# Mutational analysis of a minibinder against a citrate lyase acyl carrier protein

This site on the citrate lyase acyl carrier protein of *Lactiplantibacillus plantarum* mixes nonpolar side chains with charged and hydroxyl-bearing ones, across a helical face and the neighbouring loops. A binder must cover greasy surface there without stripping water from polar groups that it cannot then satisfy. All structures and binding outcomes described here were predicted by computer, and none was measured.

Target sequence: MEIKTTAVAGTLESSDIQIMLMAGDNGIQIDLESDVIKQFGAQIKHVITTTLQQLNIDNVKVRAVDKGALDCVIKARTITAAQRALETTTPAWEVL

Starting binder sequence: GDDEEATKRERRRRFYQAMESVKKEFKALFEALEGANSPETKKFADRFARFLEKEKREFEREMEAQQ

In silico complex, binder last:
Amino acid sequence: MEIKTTAVAGTLESSDIQIMLMAGDNGIQIDLESDVIKQFGAQIKHVITTTLQQLNIDNVKVRAVDKGALDCVIKARTITAAQRALETTTPAWEVL
Amino acid sequence: GDDEEATKRERRRRFYQAMESVKKEFKALFEALEGANSPETKKFADRFARFLEKEKREFEREMEAQQ
Repeated sequence: MEIKTTAVAGTLESSDIQIMLMAGDNGIQIDLESDVIKQFGAQIKHVITTTLQQLNIDNVKVRAVDKGALDCVIKARTITAAQRALETTTPAWEVL
Repeated sequence: GDDEEATKRERRRRFYQAMESVKKEFKALFEALEGANSPETKKFADRFARFLEKEKREFEREMEAQQ
């Protein structure tokens, strides 16, 4: 599936992550900003990538600003941003 | 010790604060969807709520296992 619009989910508050999805044509490309990038950057990117793949989104640019989010928060925000970007009323049952 | 208990309390506080924020944003997504009152949209909202409750239970299980 291809996203239809740029969409954002999440906040810049402590323990949260803000995720923006934008049109892309070269796989899932993630630009991550995080104070813990060296320790947890790969894990954060992995959760985002895995979630998008489960939604069958193959091409997308991601801008993520992490403020210490747990994996479940990252997944929840990624799902929300993806649903907005797809502009679909079809539930994403396979990721839940 | 006391330092371990303070760390656990802070971890719980951060987790539940984040979960409430996620629930609020998901509610906003649900209300913005075309056909928000349709059975399919309501099922999705219910499914997402159950996912968050599952994550809450797993988080509490991990917190108890550290005792």

The starting design, a 67-residue helical minibinder, had no reliably modelled position on the target. Each trial introduced mutations into the best binder so far, called the parent, and was compared with it.

## Trial 1: M19L

M19L left the modelled interface essentially unchanged. Replacing methionine with branched leucine in binder helix 1 kept the position hydrophobic, and neither version docked convincingly, so there were no contacts to compare. The starting design remained the parent.

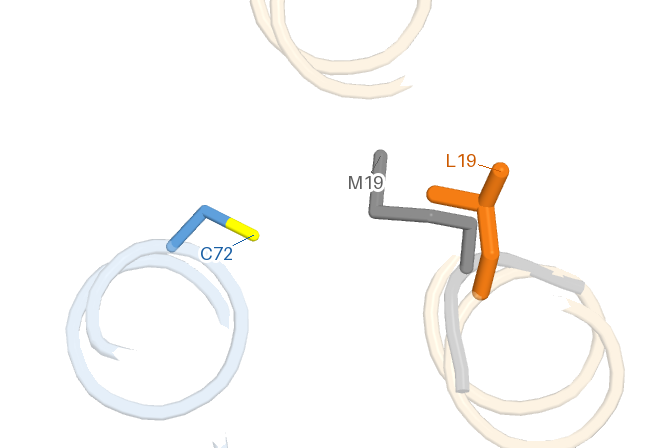
Binder M19L near target C72, with the old side chain in gray, the new one in orange and the target in blue. The close-ups each come from a single predicted structure, whose polar contacts are dashed; some don't hold up in repeat predictions, and the text doesn't count them.

## Trial 2: V22A

With V22A, the modelled interface improved greatly. The previously unplaced binder now had a defined pose, in which A22, in helix 1, lay against target R77. Alanine's small methyl group probably allowed a close approach that branched valine had obstructed, and it also suits a helix better. This variant became the parent.

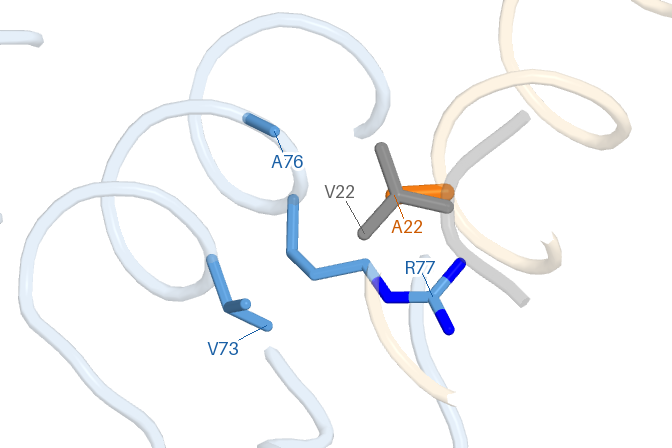
Binder V22A beside target V73, A76 and R77.

## Trial 3: L52F+E55L

L52F+E55L caused the modelled interface to deteriorate sharply. In the parent's helix 2, L52 had rested on target A76 and E55 on target C72, but the variant could not be placed reliably. A rigid ring may have fitted poorly, or losing the glutamate may have mattered. The effects could not be separated, and the pair was discarded.

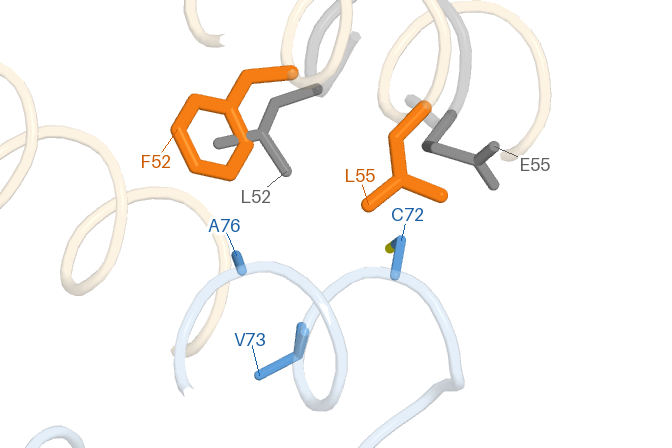
Binder L52F+E55L laid onto the parent's pose, with target C72, V73 and A76.

## Trial 4: F30Y+F44Y

The modelled interface deteriorated severely with F30Y+F44Y. Binder F30, in helix 1, had only grazed target T89, whereas F44, in helix 2, had nestled against target P91, A92, W93 and L96. The variant had no dependable pose and was dropped. A hydroxyl is costly to bury without a hydrogen-bond partner, which could have applied at either position.

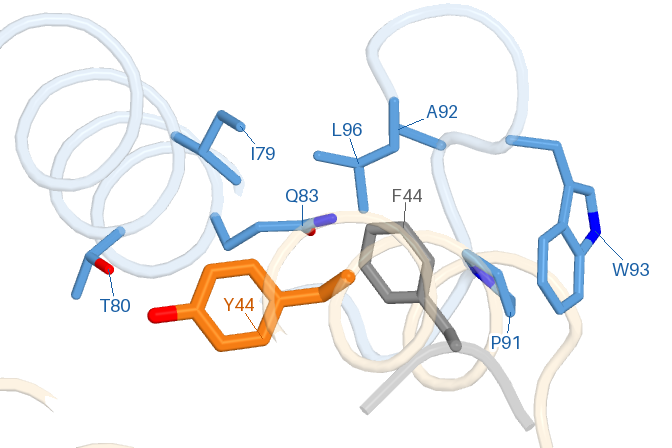
Binder F44Y laid onto the parent's pose, with target I79, T80, Q83, P91, A92, W93 and L96.

## Trial 5: F44M

F44M alone made the modelled interface deteriorate steeply. The phenyl ring had met target P91, A92, W93 and L96, and with methionine there the docking became uncertain. Hydrophobicity alone thus seemed insufficient, perhaps because a flexible chain could not reproduce the broad face of a ring. The parent kept F44.

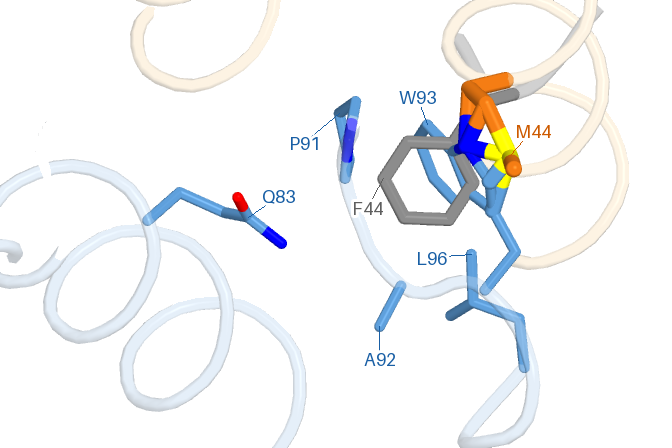
Binder F44M among target Q83, P91, A92, W93 and L96.

## Trial 6: M19L+K43E

M19L+K43E improved the modelled interface. Binder M19 had lacked a consistent target contact, while L19 brushed target C72 and V73. In helix 2, K43 had only skimmed target W93, and E43 settled against it, plausibly through its aliphatic stem. M19L had been neutral earlier, but in a binder without a defined pose, so neither mutation could be credited alone. Both were carried forward.

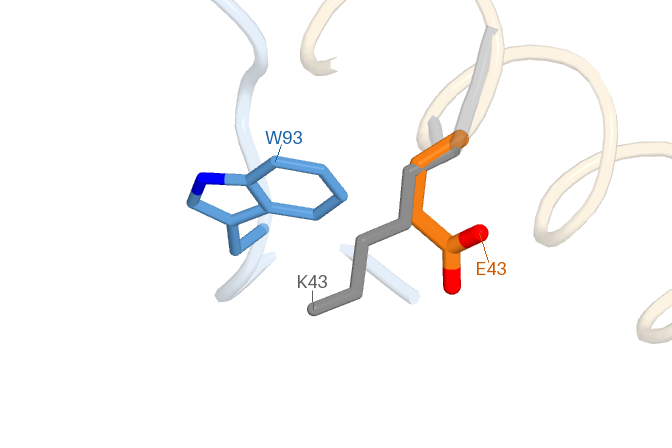
Binder K43E beside target W93.

## Trial 7: F26N+L52S

A large deterioration of the modelled interface followed F26N+L52S. Binder F26, in helix 1, had covered target T80, and L52 had covered target A76. The variant lost its defined pose and was rejected. Smaller polar side chains probably removed nonpolar packing against the target helix and may also have loosened the binder's own core, although their separate effects were unknown.

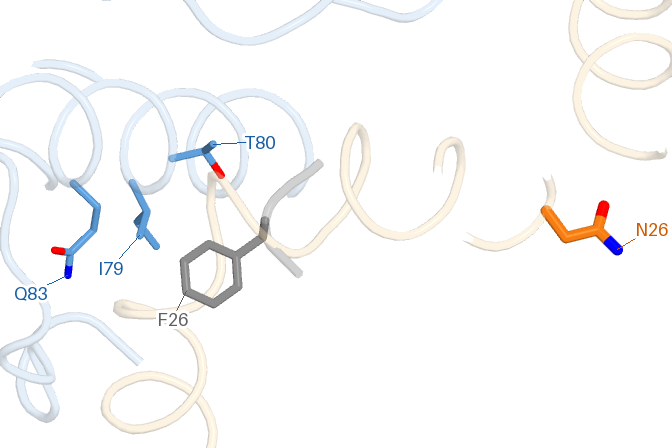
Binder F26N laid onto the parent's pose, with target I79, T80 and Q83.

## Trial 8: E25M+E43D

Under E25M+E43D, the modelled interface deteriorated heavily. Binder E25, in helix 1, had formed salt bridges with target R77 and R84, hydrogen-bonded to the backbone of target G10, and touched target A9 and T80. Methionine could supply none of those polar bonds, making it the likelier cause, though shortening E43 beside target W93 may have contributed. No credible pose remained, and the parent was retained.

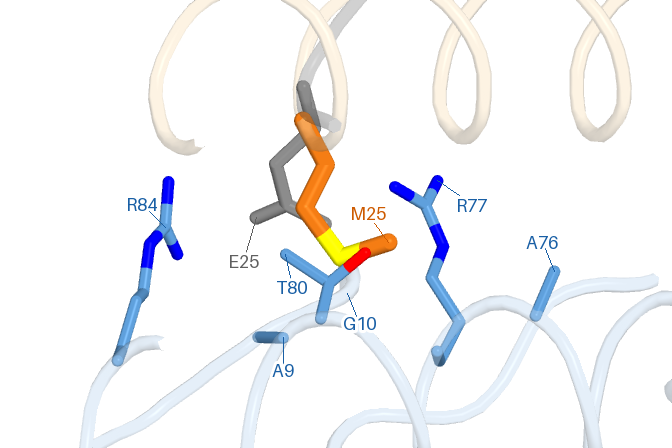
Binder E25M laid onto the parent's pose, with target A9, G10, A76, R77, T80 and R84.

## Trial 9: E43L

E43L made no appreciable difference to the modelled interface. Leucine touched target W93 more lightly than glutamate had, while binder L52 gained contact with target C72. A negative charge at position 43 therefore appeared dispensable, and extra hydrophobicity brought no clear benefit. E43 stayed in the parent.

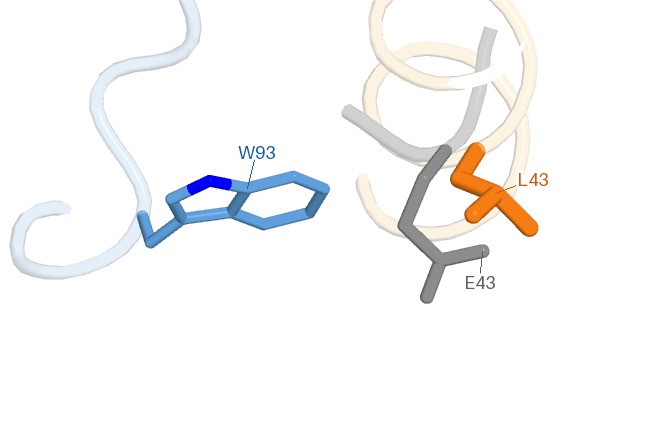
Binder E43L next to target W93.

## Trial 10: R14E+F44Y

The modelled interface improved with R14E+F44Y. In binder helix 1, E14 preserved the contact that R14 had made with target S14 and added a hydrogen bond to target S15. Y44 kept the ring's contacts with target P91, A92, W93 and L96, reached target Q83, and hydrogen-bonded to Q83 and the A92 backbone. Elsewhere, binder R11 gained hydrogen bonds to target S15 and the G68 backbone, binder L52 reached target C72, and binder T41 lost contact with target T89.

The new polar pairings plausibly explained the gain, though neither mutation was isolated. Because the Y44 hydroxyl found partners, F30Y became the stronger suspect in trial 4, albeit in a different parent. Both R14E and F44Y were carried forward.

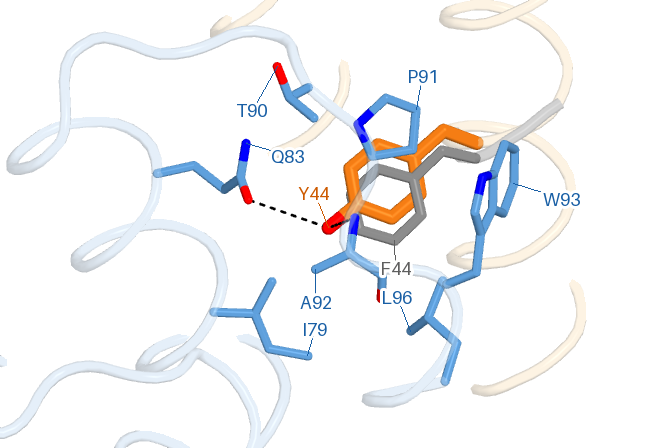
Binder F44Y among target I79, Q83, T90, P91, A92, W93 and L96.

## Trial 11: E25R

On its own, E25R made the modelled interface deteriorate drastically. The glutamate had paired with target R77 and R84 and the G10 backbone, whereas the arginine variant had no trustworthy pose. A longer, positive side chain presumably turned attraction into repulsion and could not accept the backbone hydrogen bond. The mutation was rejected.

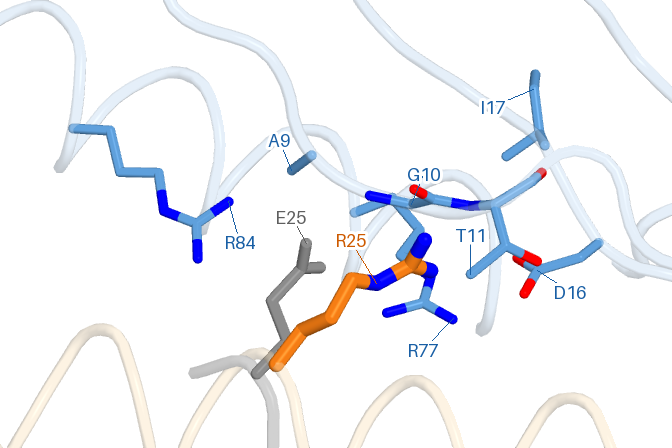
Binder E25R laid onto the parent's pose, with target A9, G10, T11, D16, I17, R77 and R84.

## Trial 12: F48M

The modelled interface held steady with F48M. In binder helix 2, methionine met target A76, I79 and L96, just as phenylalanine had. Binder S21 gained a backbone hydrogen bond with target R77, and binder L29 reached target T80. Unlike position 44, this position seemed to need only nonpolar bulk. With no clear advantage to the change, the parent kept F48.

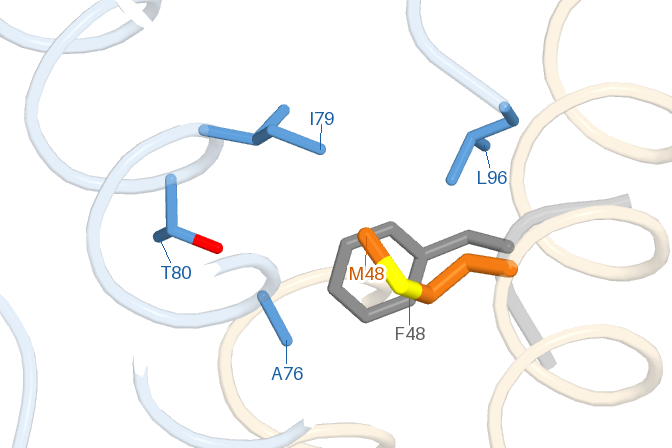
Binder F48M against target A76, I79, T80 and L96.

## Trial 13: F15K+T41V

F15K+T41V led the modelled interface to deteriorate. Binder F15, in helix 1, had spanned target L70, C72 and V73, of which K15 kept only L70, adding a hydrogen bond to the target G68 backbone. Binder R11 lost its bonds to target S15 and G68, and the hydrogen bond from binder E14 moved from target S15 to S14. In helix 2, V41 grazed target T89 as T41 had. Reduced nonpolar cover was a possible but unproven cause, and the pair was dropped.

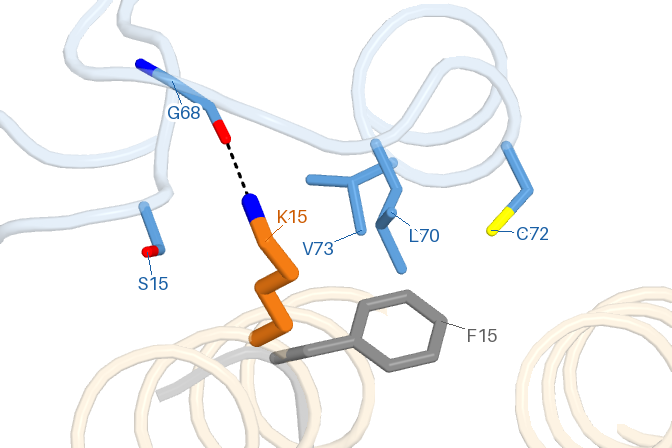
Binder F15K near target S15, G68, L70, C72 and V73.

## Trial 14: F15K+F48M

F15K+F48M left the modelled interface about level with the parent's. Binder K15 again gave up target C72 and V73, touching target S15 and L70 and bonding to the G68 backbone, while binder R11 and E14 lost their hydrogen bonds. M48 preserved the contacts of F48, and binder S21, L29 and A36 gained interactions with target R77, T80 and T89, respectively.

Losing the F15 ring was therefore tolerable here. Either T41V had contributed to the preceding decline or these gains offset the lysine's cost, and the contacts did not settle which. The parent was unchanged.

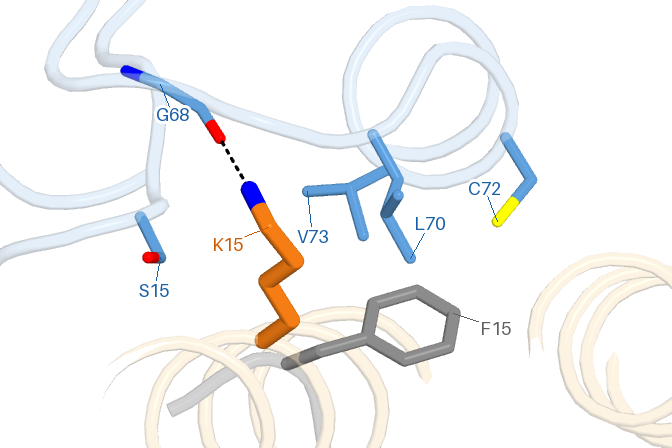
Binder F15K with target S15, G68, L70, C72 and V73.

## Trial 15: E10R+F48M

No real change in the modelled interface came from E10R+F48M. Neither glutamate nor arginine at position 10, in binder helix 1, contacted the target consistently, which probably explained why charge reversal was tolerated. M48 again covered target A76, I79 and L96. Binder S21 regained its backbone bond with target R77, and binder L29 exchanged target Q83 for T80. Neither mutation was adopted.

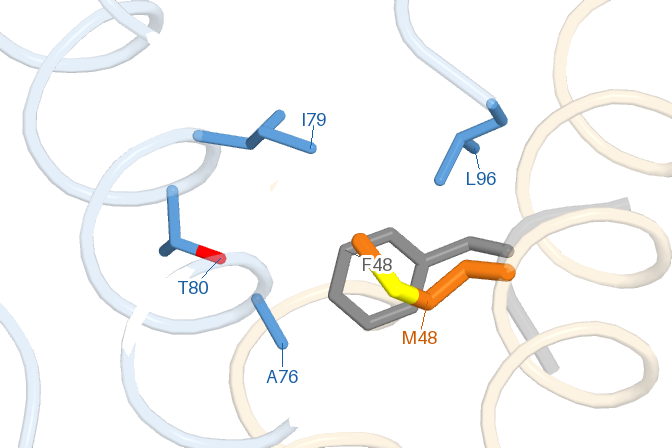
Binder F48M beside target A76, I79, T80 and L96.

## Trial 16: E14Y+S21K

With E14Y+S21K, the modelled interface deteriorated markedly. In helix 1, binder E14 had touched target S14 and hydrogen-bonded to S15, while binder S21 had hydrogen-bonded to target R77. The variant could not be docked with confidence and was discarded. Lysine may have crowded and repelled R77, but the bulky tyrosine could also have been responsible.

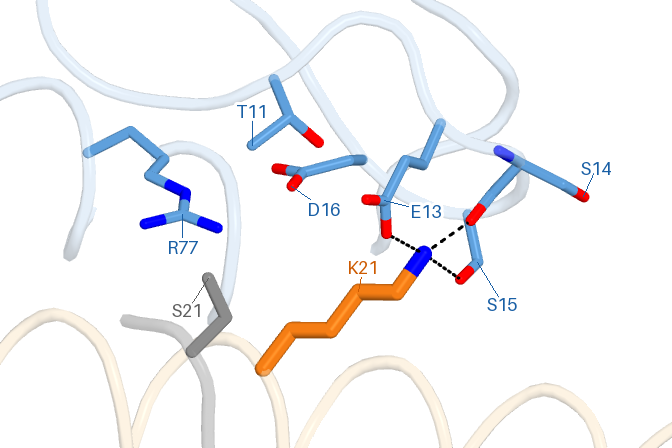
Binder S21K near target T11, E13, S14, S15, D16 and R77.

## Trial 17: L19Q+L52W

The modelled interface deteriorated under L19Q+L52W. Binder Q19 lost the leucine's light touch on target C72 and V73, while W52 added target V73 to the C72 and A76 contacts of L52. Binder E14 gained contact with target S15, but binder F15 lost target C72 and V73, and binder R11 lost its bond to the target G68 backbone. The large indole may have displaced its neighbours, although glutamine's share was unresolved. The parent was kept.

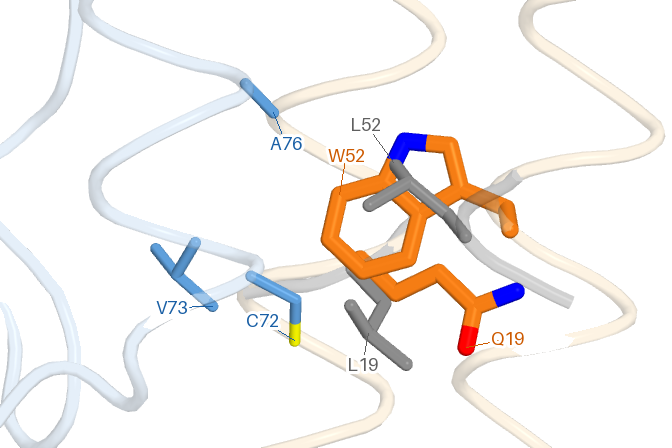
Binder L19Q+L52W facing target C72, V73 and A76.

## Trial 18: R11H+F15W

R11H+F15W produced a pronounced deterioration of the modelled interface. In helix 1, binder R11 had hydrogen-bonded to target S15 and the G68 backbone, whereas H11 merely brushed S15. W15 retained target L70 but lost C72 and V73, and binder A36 gained contact with target T89. Histidine was probably too short and tryptophan perhaps too bulky. Similar contacts had been lost without penalty in trial 14, however, so they did not fully explain the decline. The pair was rejected.

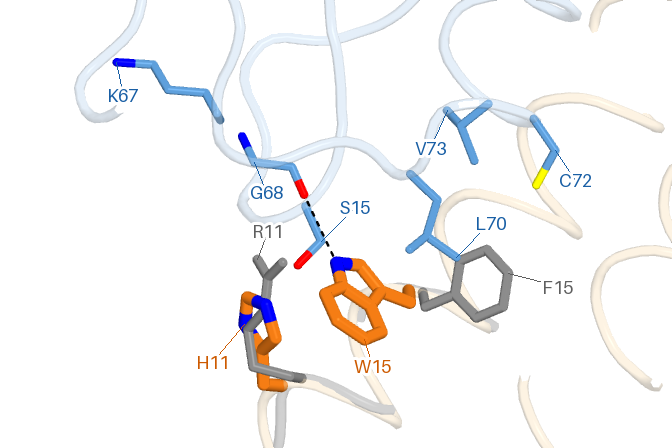
Binder R11H+F15W with target S15, K67, G68, L70, C72 and V73.

## Trial 19: E25K+L33V

The modelled interface deteriorated strongly with E25K+L33V. Lysine replaced the binder glutamate that had paired with target R77 and R84, and valine shortened L33, a binder loop residue that had leaned on target T89. No reliable pose was found, and the variant was dropped. By analogy with E25R, charge reversal was the probable cause, though L33V was never tested alone.

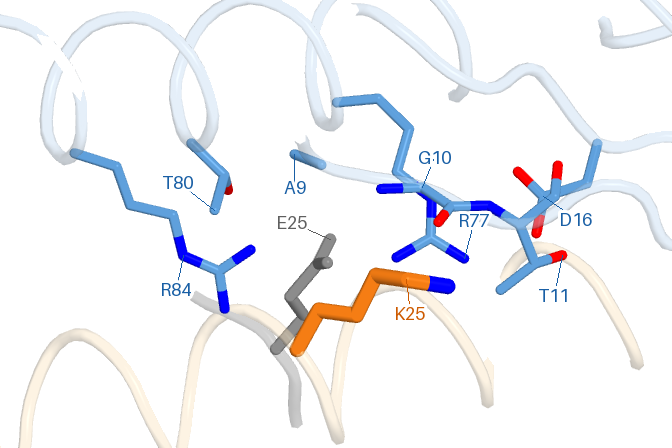
Binder E25K laid onto the parent's pose, with target A9, G10, T11, D16, R77, T80 and R84.

## Final design

The best design was the one from trial 10, carrying R14E+M19L+V22A+K43E+F44Y. Its modelled interface was confidently placed and greatly improved over the start.

Final binder sequence: GDDEEATKRERRREFYQALESAKKEFKALFEALEGANSPETKEYADRFARFLEKEKREFEREMEAQQ

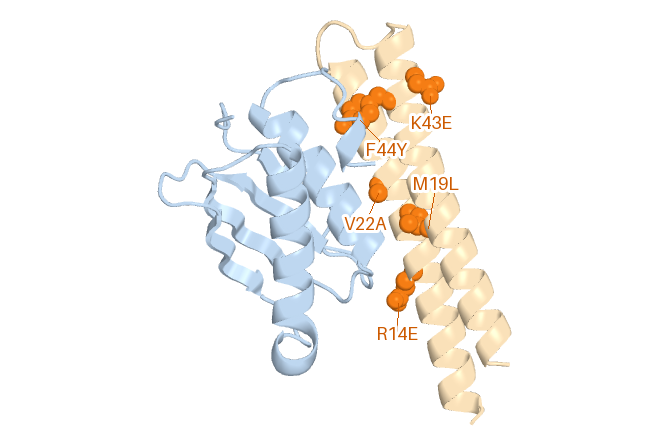
The whole final complex, with the target in pale blue, the binder in pale orange and side chains that differ from the start as orange spheres.

## What the predictions favored at this site

Around target R77, the predictions favored a small residue, alanine, at binder position 22 and glutamate at position 25 to pair with target R77, R84 and the G10 backbone. Binder S21 added a hydrogen bond to R77. Position 44 was best served by an aromatic ring against target P91, A92, W93 and L96, with tyrosine also bonding to target Q83 and the A92 backbone.

Nonpolar binder residues F26, F48 and L52 covered the target helix from C72 to T80, with methionine equally acceptable at position 48. F51, L29, F30 and L33 extended that cover. Near target S15 and the loop holding G68 and L70, the best design used binder R11, E14 and F15, although their contacts could be partly exchanged for others. Binder positions 10 and 43 allowed some latitude.

The clearest features to avoid were valine at binder position 22, a positive charge at 25 and methionine at 44. Paired mutations also argued, less conclusively, against methionine at 25, lysine at 21, tyrosine at 30, small polar residues at 26 and 52, and bulkier rings at 15 and 52.